Mutating an antibody Fv against ParA

The starting design is an antibody Fv modelled against the helices of the chromosome partitioning protein ParA from Myxococcia. The target sequence may be just one domain of that protein.

Target: MPRQQLSDALQALHQELESAQEIAADDRQALLQAAKEIQEALSRSEDERERAEEETLGQRVSSLIEELETSHPRFAETLRSVSEALSNLGI

Starting design: VH: EVQLVESGGGLVQPGGSLRLSCAASGFTLSNYDMHWVRQAPGKGLEWVASISDTGRTTSYADSVKGRFTISADTSKNTAYLQMNSLRAEDTAVYYCARDIDPYSPDGYFGYYFAYWGQGTLVTVSS VL: DIQMTQSPSSLSASVGDRVTITCRASQSIYKALAWYQQKPGKAPKLLIYSATKLQSGVPSRFSGSRSGTDFTLTISSLQPEDFATYYCQQTDYGLRVTFGQGTKVEIK

This is the structural model for those sequences.
């Protein structure tokens, strides 16, 4: 469930980034970096994921939600799904 | 010119070990994700392992997990596949491959094997 | 795990024919799909990435398309050098990398 939830959220993030028309360059780079980190977290084995906390990733996701919830509410909604999935994995 | 040259293949007994090398030239290894893909004789392609550009993240196919270790030495611009506890079903041509730019828009959302070496044959037989 | 169902497993066609090869994913992978060409005794060559994008140096007769979870590689006018086996490949957004089983294209 949490691995699939992260995969679905990454997929949704990819779609939103391709459909977004005007996003600040710094926000775009932060979203792309977060996407890379999510992808790498999904690449690890389930055992490795359960043993490791990704506090930095969780903090970055929370900051992005804060930055984007007014200007890009669909990104913020997707990122909340990421945050929930990370919490379910113990991050 | 981007080039990848695999080496280290050969004949080995079941239960044995080999280390494959992938010498890279024409690019800096630490800027790209690197992969190993294998192909048993007469069969299709099978992904084996990946290592991120930073070297911090590795992933493996279930068939090799716990037996194979991917690594990279940026000072030698070379990726490696350490293969332990080899089995007959590991017999294949092993290719190393470079991903597209992981920081391009498309590279953030998938693995795409843009450049391949010529392969090195590993035969596991009594 | 995502299953990739590639079809057909082989086909024969004449020079100049339009050839279509399909892959179906068992669940959504959005655009995370690539197509490769492999000639006998050679390493695979990337043709298409992100479902529709043509890799540098690949002839424009090759194209990719997506409709939901159905992906298509099209060769608009088959040439003698297109004799090869073709593979689709997906990444489940970092979970697993899998290839389709391949499609052998034979020139009549």
């Amino acid at each position: 469930m949490p691995r699939q939830q992260l995969s679905d959220a990454l997929q949704a993030l990819h779609q939103e980034l391709e459909s977004a028309q005007e996003i600040a360059a710094d926000d775009r780079q932060a979203l792309l970096q977060a996407a890379k980190e999510i992808q790498e977290a999904l690449s690890r084995s389930e055992d490795e994921r359960e043993r490791a906390e990704e506090e930095t990733l969780g903090q970055r996701v929370s900051s992005l939600i804060e930055e984007l919830e007014t200007s890009h509410p669909r990104f913020a909604e997707t990122l909340r799904s990421v945050s929930e999935a990370l919490s379910n994995l113990g991050i | 010119e981007v080039q990848l040259v695999e080496s280290g293949g050969g004949l080995v007994q079941p239960g044995g070990s080999l280390r494959l090398s992938c010498a890279a030239s024409g690019f800096t290894l630490s800027n790209y994700d690197m992969h190993w893909v294998r192909q048993a004789p007469g069969k299709g392609l099978e992904w084996v392992a990946s290592i991120s550009d930073t070297g911090r993240t590795t992933s493996y196919a279930d068939s090799v997990k716990g037996r194979f270790t991917i690594s990279a030495d940026t000072s030698k611009n070379t990726a490696y596949l350490q293969m332990n506890s080899l089995r007959a079903e590991d017999t294949a041509v092993y290719y190393c491959a470079r991903d597209i730019d992981p920081y391009s828009p498309d590279g953030y959302f998938g693995y795409y094997f843009a450049y391949w070496g010529q392969g090195t044959l590993v035969t596991v037989s009594s | 795990d995502i299953q990739m169902t590639q079809s057909p497993s082989s086909l024969s066609a004449s020079v100049g024919d339009r050839v279509t090869i399909t892959c179906r994913a068992s669940q959504s992978i959005y655009k995370a799909l690539a197509w490769y060409q492999q000639k006998p005794g050679k390493a695979p060559k990337l043709l298409i990435y992100s479902a529709t994008k043509l890799q540098s140096g690949v002839p424009s007769r090759f194209s990719g398309s997506r409709s939901g979870t159905d992906f298509t590689l099209t060769i608009s006018s088959l040439q003698p050098e297109d004799f090869a086996t073709y593979y689709c490949q997906q990444t489940d957004y970092g979970l697993r990398v899998t290839f389709g089983q391949g499609t052998k294209v034979e020139i009549k």

Every structure and binding outcome here is a computed prediction, and none comes from an experiment. Residues are numbered sequentially along each chain, not by an antibody scheme.

The light chain covers the target's early helical stretch. Light-chain Y30 and Y93 lie against target Q11 and H14, and light-chain K31 forms a salt bridge with target E18. Heavy-chain F109 rests on target L10, H14, L17 and A35, and heavy-chain Y108 on target L32 and K36. Further along, heavy-chain D33 pairs with target K36, and heavy-chain T57 meets target E40 and R44. Each round mutates the best design so far, called the reference, and is compared with it.

Q: Round 1 places an aromatic ring in CDR-L1 with light-chain Q27→F. What happens?

A: Predicted affinity is about the same, and the starting design remains the reference. The glutamine only grazes target Q4, and the phenylalanine finds no lasting partner. Elsewhere, heavy-chain F109 gains contact with target L13 while light-chain D92 loses its hydrogen bond to target S7. The position seems too peripheral for a ring to help.

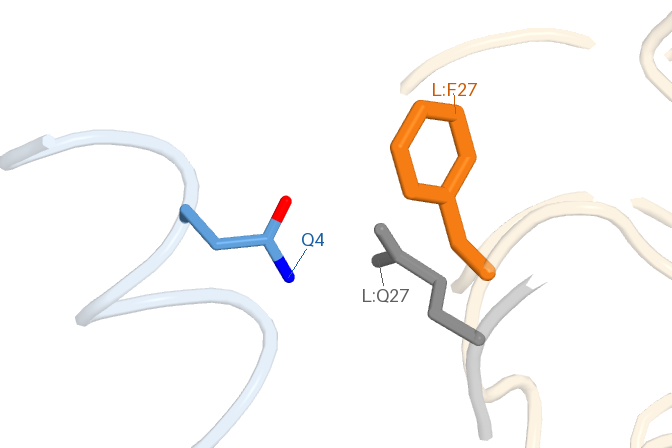
Light-chain Q27→F near target Q4, with the old side chain gray, the new one orange and target residues blue. Dashes in these pictures mark polar contacts in a single prediction; the text goes by what most predictions agree on, which may be fewer bonds.

Q: In round 2, light-chain Y30→I trades a CDR-L1 ring for a branched aliphatic group. How does it fare?

A: It is predicted to weaken binding and is dropped. The tyrosine spreads across target Q11, H14, Q15 and E18 and hydrogen-bonds to E18. The variant cannot be placed reliably on the target, but isoleucine probably cannot cover that much helix.

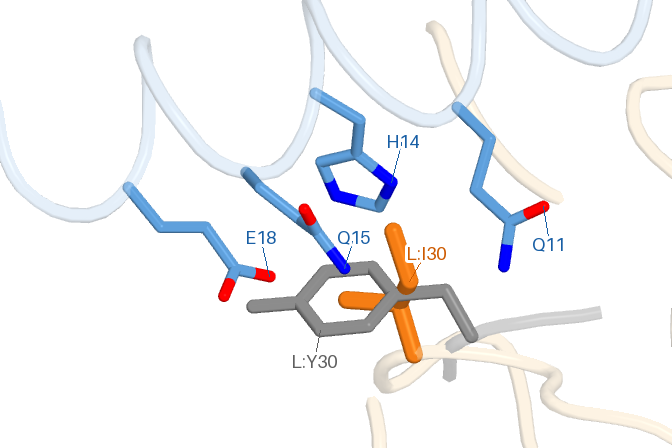
Light-chain Y30→I with target Q11, H14, Q15 and E18.

Q: Round 3 combines light-chain K31→H/Y93→L, in CDR-L1 and CDR-L3. What is the result?

A: Predicted affinity is lower, so neither is kept. In the reference, the lysine pairs with target E18, while the tyrosine lies on target L10, Q11 and H14 and hydrogen-bonds to H14. Histidine is shorter than lysine and mostly neutral, and leucine has no hydroxyl. No dependable pose emerges, and either mutation could be responsible.

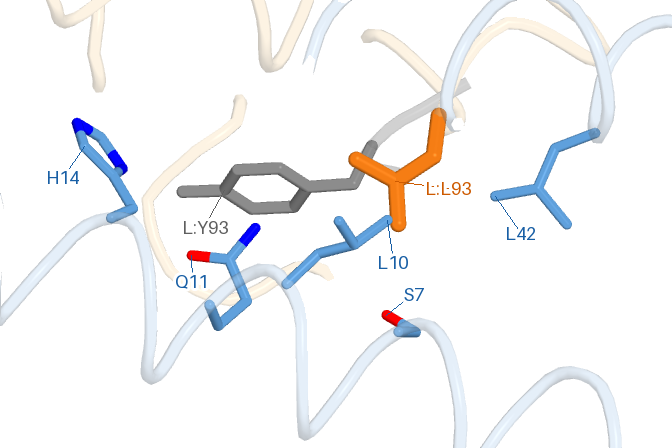
Light-chain Y93→L with target S7, L10, Q11, H14 and L42.

Q: What does light-chain Y93→N do on its own in round 4?

A: It is predicted to weaken binding, and the reference stands. Asparagine can form hydrogen bonds but offers little nonpolar surface to replace the ring against target L10, Q11 and H14. Lost packing is a plausible cause, though the variant's placement is uncertain.

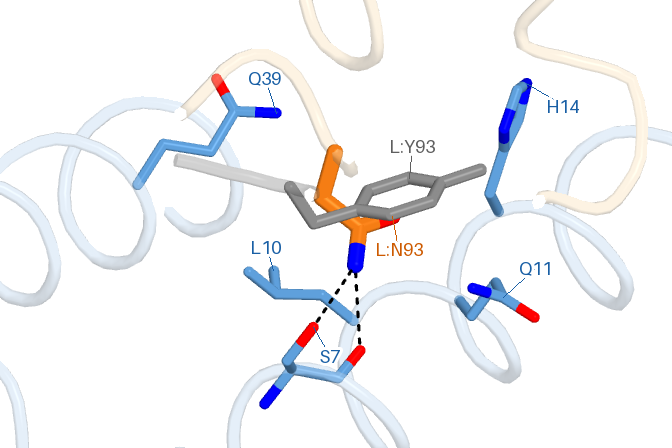
Light-chain Y93→N with target S7, L10, Q11, H14 and Q39.

Q: Round 5 turns a CDR-H1 acid into its amide, heavy-chain D33→N. Which way does the prediction go?

A: Predicted affinity is higher, and this variant becomes the reference. The aspartate's salt bridge to target K36 disappears, and the asparagine holds no consistent contact. Heavy-chain T57 also loses its hydrogen bond to target R44. These changes do not explain the gain, but they show that a modelled salt bridge can be dispensable.

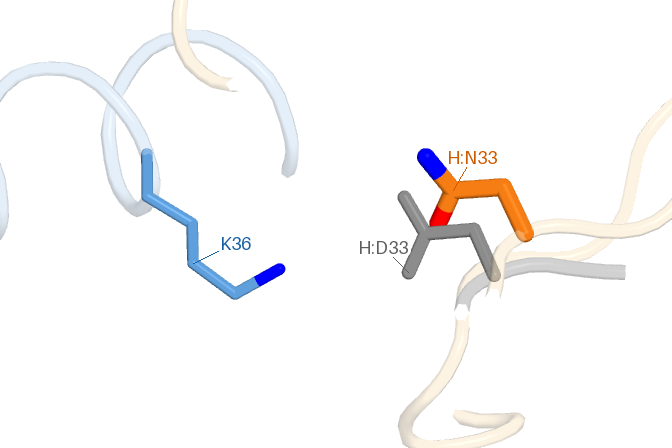
Heavy-chain D33→N beside target K36.

Q: Round 6 adds a charged side chain to CDR-H3 through heavy-chain G110→D. What follows?

A: Binding is predicted to weaken sharply, so the glycine stays. It only brushes target Q39, yet the aspartate variant has no reliable pose. The loop may need glycine's backbone freedom, or there may be no room for a carboxylate so near the target.

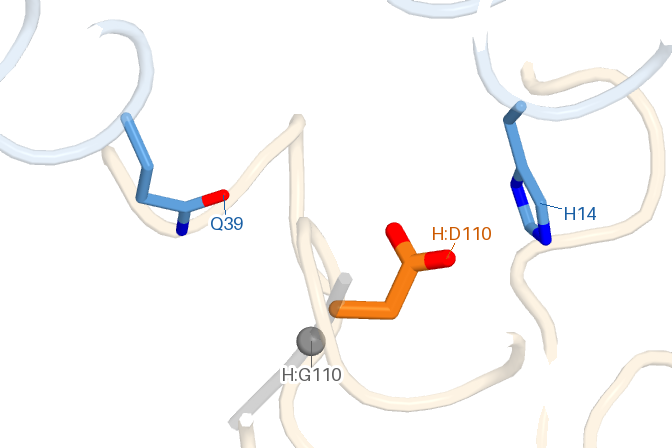
Heavy-chain G110→D with target H14 and Q39.

Q: How does a small polar residue perform in round 7, light-chain Y30→S?

A: Predicted affinity is much lower, and the mutation is discarded. Serine retains a hydroxyl but lacks the ring that covers target Q11, H14, Q15 and E18. The model cannot settle on a binding position. Together with the isoleucine result, this suggests a need for a broad, flat side chain.

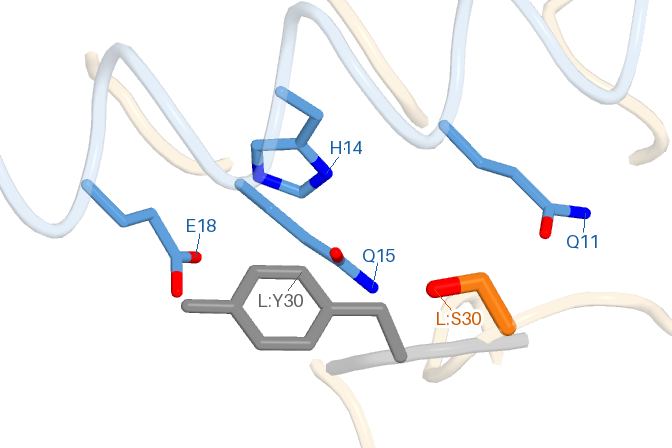
Light-chain Y30→S with target Q11, H14, Q15 and E18.

Q: Round 8 changes two CDR-H3 rings, heavy-chain Y103→H/Y111→F. What is the effect?

A: The pair is predicted to weaken binding and is not carried forward. In the reference, heavy-chain Y103 leans on target K36, a contact the histidine does not hold. Heavy-chain Y111 skims target Q39 and S43, whereas phenylalanine skims only Q39. The lost lysine contact may matter, but the mutations are not tested separately.

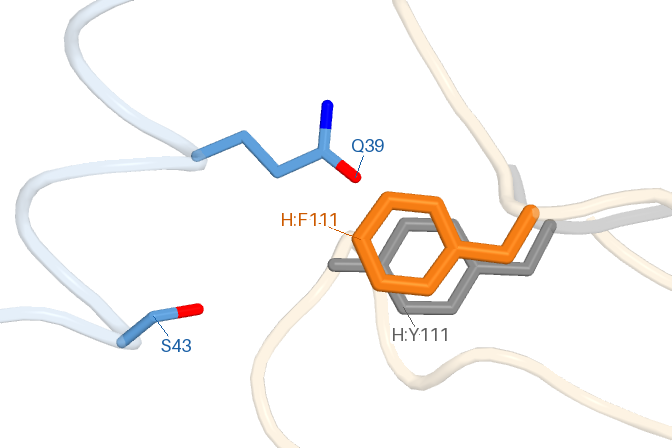
Heavy-chain Y111→F with target Q39 and S43.

Q: Round 9 tries a flexible, sulfur-containing side chain, light-chain Y93→M. How does it compare?

A: Predicted affinity hardly moves, and the reference keeps its tyrosine. Methionine holds on to target L10 but gives up Q11 and H14, and the pose shifts. Heavy-chain N33 and P102 now reach target K36 and heavy-chain T57 hydrogen-bonds to target E40, while heavy-chain F109 leaves target L17, L32 and A35. Gains may offset losses, and a long nonpolar side chain seems to serve where asparagine does not.

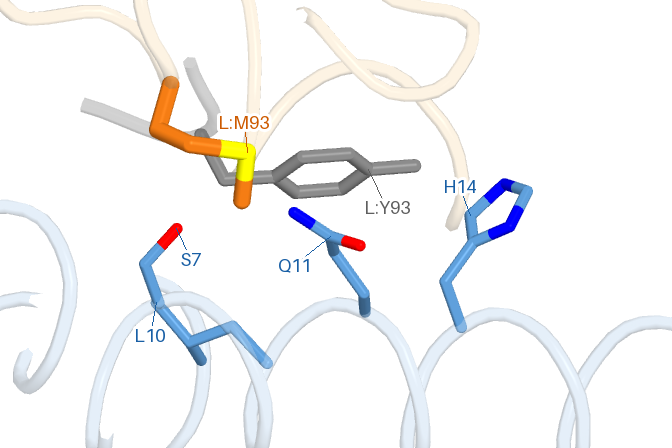
Light-chain Y93→M with target S7, L10, Q11 and H14.

Q: In round 10, heavy-chain R56→K/A114→E alters CDR-H2 and CDR-H3. What comes of it?

A: The pair is predicted to strengthen binding, and both mutations enter the reference. The arginine pairs with target E53 but sits near the positive target R44. The lysine instead lies against target E40 and makes a backbone hydrogen bond with target S43. Heavy-chain position 114 has no persistent target contact before or after.

Backbone hydrogen bonds also appear between heavy-chain P102 and target K36 and between light-chain G94 and target S7, while losses include the salt bridge from heavy-chain D53 to target K36. Reduced repulsion might contribute, but neither mutation can take the credit alone.

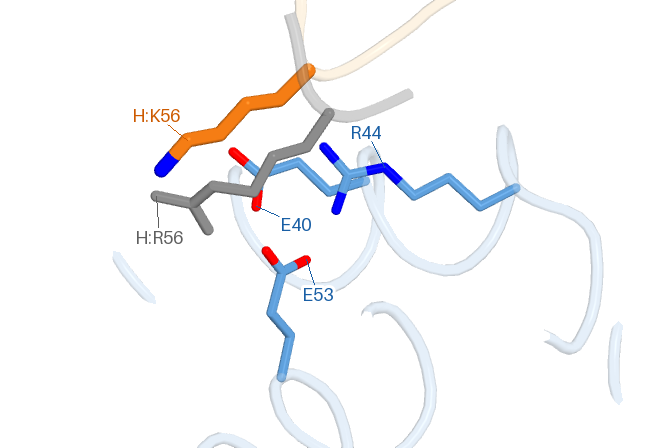
Heavy-chain R56→K with target E40, R44 and E53.

Q: Round 11 removes a hydroxyl with light-chain Y30→F. Does the prediction change?

A: Predicted affinity is lower, so tyrosine is retained. Phenylalanine preserves the packing on target Q11, H14, Q15 and E18 but cannot hydrogen-bond to E18. The hydroxyl therefore appears to add something beyond the ring. That reading is tentative, since other contacts rearrange too and the bond is absent from some models that carry the tyrosine.

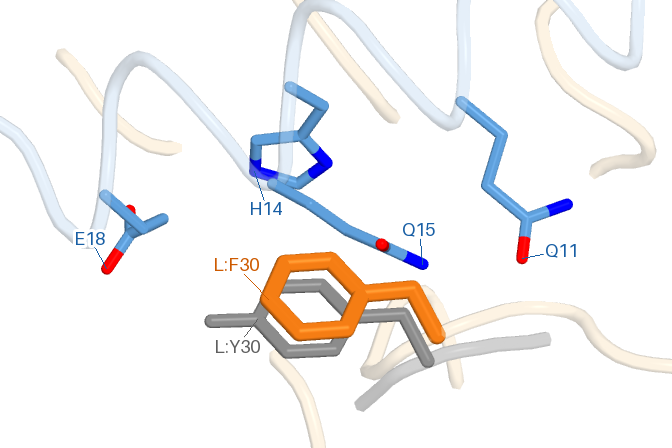
Light-chain Y30→F with target Q11, H14, Q15 and E18.

Q: What happens in round 12, when heavy-chain Y108→N puts an amide in CDR-H3?

A: The mutation is predicted to weaken binding greatly and is rejected. Tyrosine lies over target L32 and K36, with a backbone hydrogen bond to target Q39. Asparagine instead touches target L32 and A35 and bonds to the L32 backbone. The pose moves, and heavy-chain F109 loses target L32. The large ring probably helps seat the whole loop.

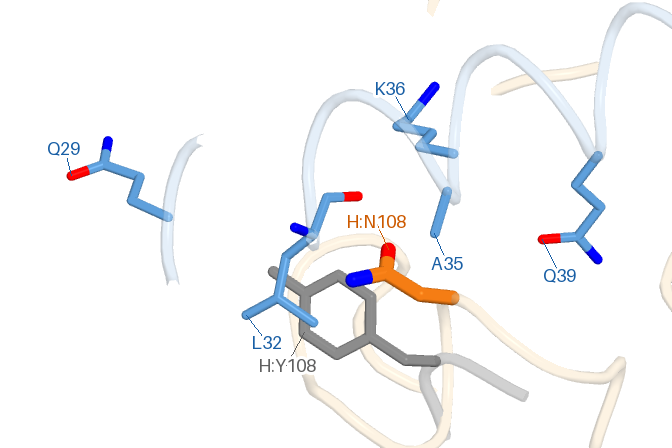
Heavy-chain Y108→N with target Q29, L32, A35, K36 and Q39.

Q: Round 13 reverses a CDR-L1 charge with light-chain K31→E. How does the design respond?

A: Predicted affinity is far lower, leaving the reference unchanged. The lysine forms a salt bridge with target E18, and glutamate would set one acid against another. Repulsion is the likely reason, although there is no trustworthy pose to confirm it.

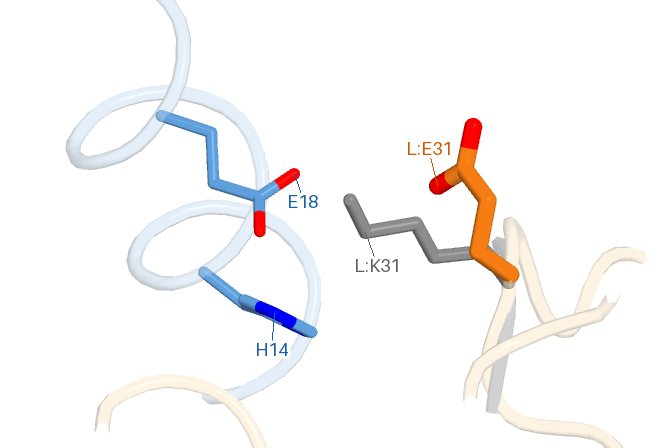
Light-chain K31→E, laid onto the earlier design's pose, with target H14 and E18.

Q: Round 14 makes the same position neutral, light-chain K31→N. What then?

A: Predicted affinity is again far lower, and the lysine stays. Asparagine makes only glancing contact with target H14 and E18, and the binder shifts, with heavy-chain K56 coming away from target E40. Since a neutral residue also fares poorly, the site seems to need lysine's positive charge, its reach, or both.

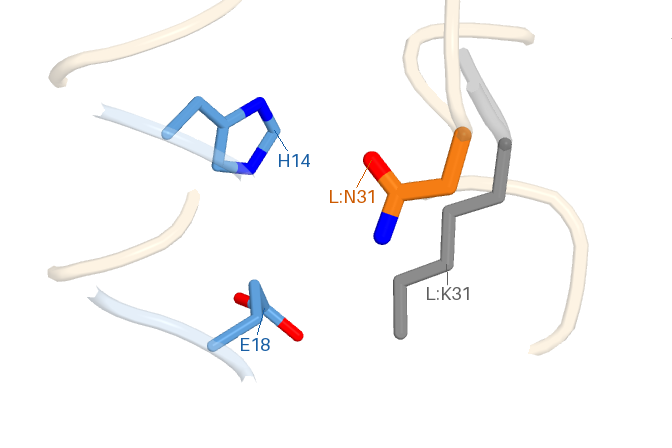
Light-chain K31→N with target H14 and E18.

Q: Round 15 adds a methyl group in CDR-L3 through light-chain G94→A. What is the outcome?

A: It is predicted to strengthen binding and joins the reference. Glycine's backbone hydrogen bond to target S7 gives way to alanine resting against target L42. Among other rearrangements, heavy-chain D53 regains its salt bridge to target K36 as heavy-chain P102 loses its bond there, and heavy-chain Y108 hydrogen-bonds to target Q29. The methyl plausibly fills a small nonpolar gap, though the wider changes may contribute.

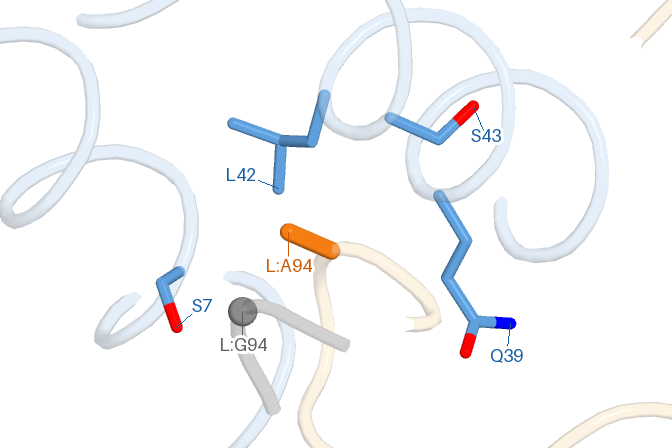
Light-chain G94→A with target S7, Q39, L42 and S43.

Q: Round 16 exchanges polar residues in CDR-H2, heavy-chain T57→N. How does that turn out?

A: Predicted affinity is essentially unchanged, so threonine remains. Both residues sit against target E40 and hydrogen-bond to target R44. Asparagine adds a bond to target S43, perhaps without benefit because it merely replaces a bond to water.

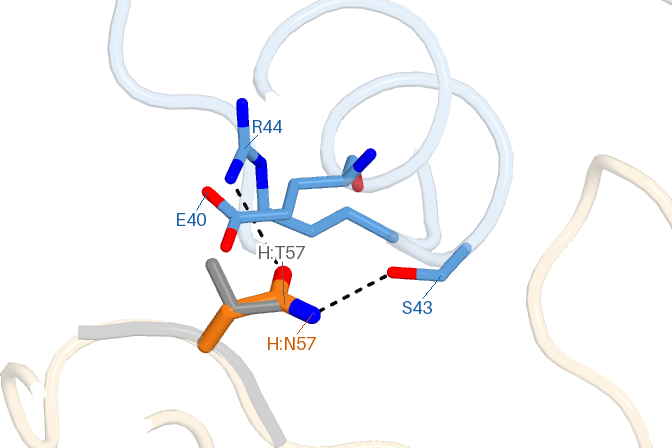
Heavy-chain T57→N with target E40, S43 and R44.

Q: Round 17 mutates both chains, heavy-chain G110→P/light-chain Y30→H. What does the combination do?

A: It is predicted to weaken binding severely, and both mutations are dropped. Proline constrains the backbone where glycine lightly meets target Q39, and histidine offers a smaller ring to target Q11, H14, Q15 and E18. The variant has no convincing placement. Both positions are sensitive in earlier rounds, so the loss cannot be assigned to one.

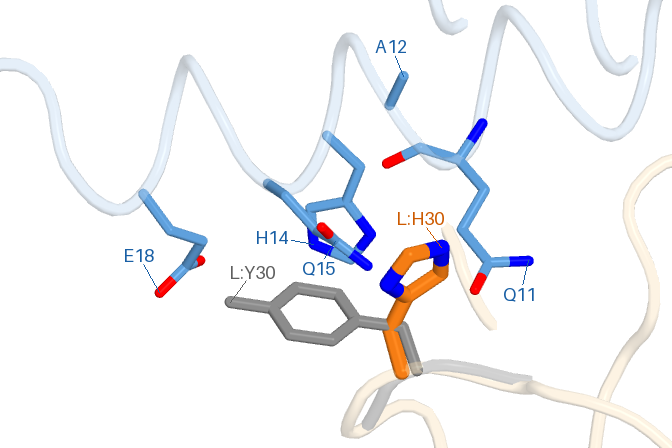
Light-chain Y30→H, laid onto the earlier design's pose, with target Q11, A12, H14, Q15 and E18.

Q: Round 18 pairs neighbors in CDR-H2, heavy-chain K56→R/T57→N. Where does it land?

A: Predicted affinity is about level, and the reference holds. The lysine, by now paired with target E53, gives way to an arginine with no stable partner. Asparagine keeps the contact with target E40 but bonds to target S43 in place of R44. With round 16, this suggests that either basic residue serves here, which cautions against crediting round 10 to the lysine alone.

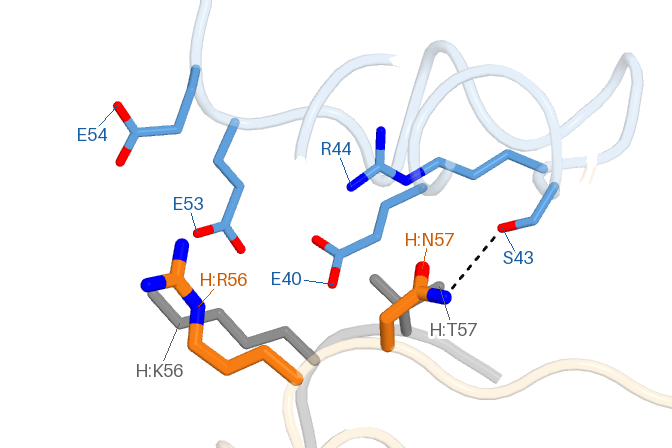
Heavy-chain K56→R/T57→N with target E40, S43, R44, E53 and E54.

The best design is the reference from round 15, carrying heavy-chain D33→N/R56→K/A114→E and light-chain G94→A. Its predicted affinity is much higher than that of the starting design, and its interface is modelled with confidence.

Final design: VH: EVQLVESGGGLVQPGGSLRLSCAASGFTLSNYNMHWVRQAPGKGLEWVASISDTGKTTSYADSVKGRFTISADTSKNTAYLQMNSLRAEDTAVYYCARDIDPYSPDGYFGYYFEYWGQGTLVTVSS VL: DIQMTQSPSSLSASVGDRVTITCRASQSIYKALAWYQQKPGKAPKLLIYSATKLQSGVPSRFSGSRSGTDFTLTISSLQPEDFATYYCQQTDYALRVTFGQGTKVEIK

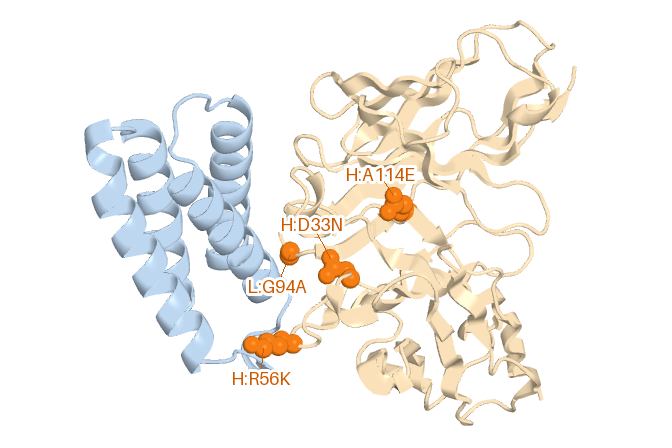
The whole final complex, with the target pale blue, the binder pale orange and side chains that differ from the start as orange spheres.

Against this target, the predictions favor broad aromatic side chains laid along the helices: tyrosine at light-chain 30 over target Q11, H14, Q15 and E18, and tyrosine at heavy-chain 108 over target L32 and K36. Heavy-chain F109 also spans this surface, though it is never mutated. They favor lysine at light-chain 31 opposite target E18, tyrosine or methionine at light-chain 93 against target L10, and alanine at light-chain 94 beside target L42. On the heavy chain, they prefer neutral asparagine to aspartate at 33 and favor K56 and E114 as introduced together, while tolerating conservative swaps at 56 and 57.

The predictions argue against shrinking the tyrosines at light-chain 30 or heavy-chain 108, neutralizing or reversing the charge at light-chain 31, and putting a short polar residue at light-chain 93. They also disfavor replacing heavy-chain Y103 and Y111 together, or giving up the glycine at heavy-chain 110, however lightly it touches the target.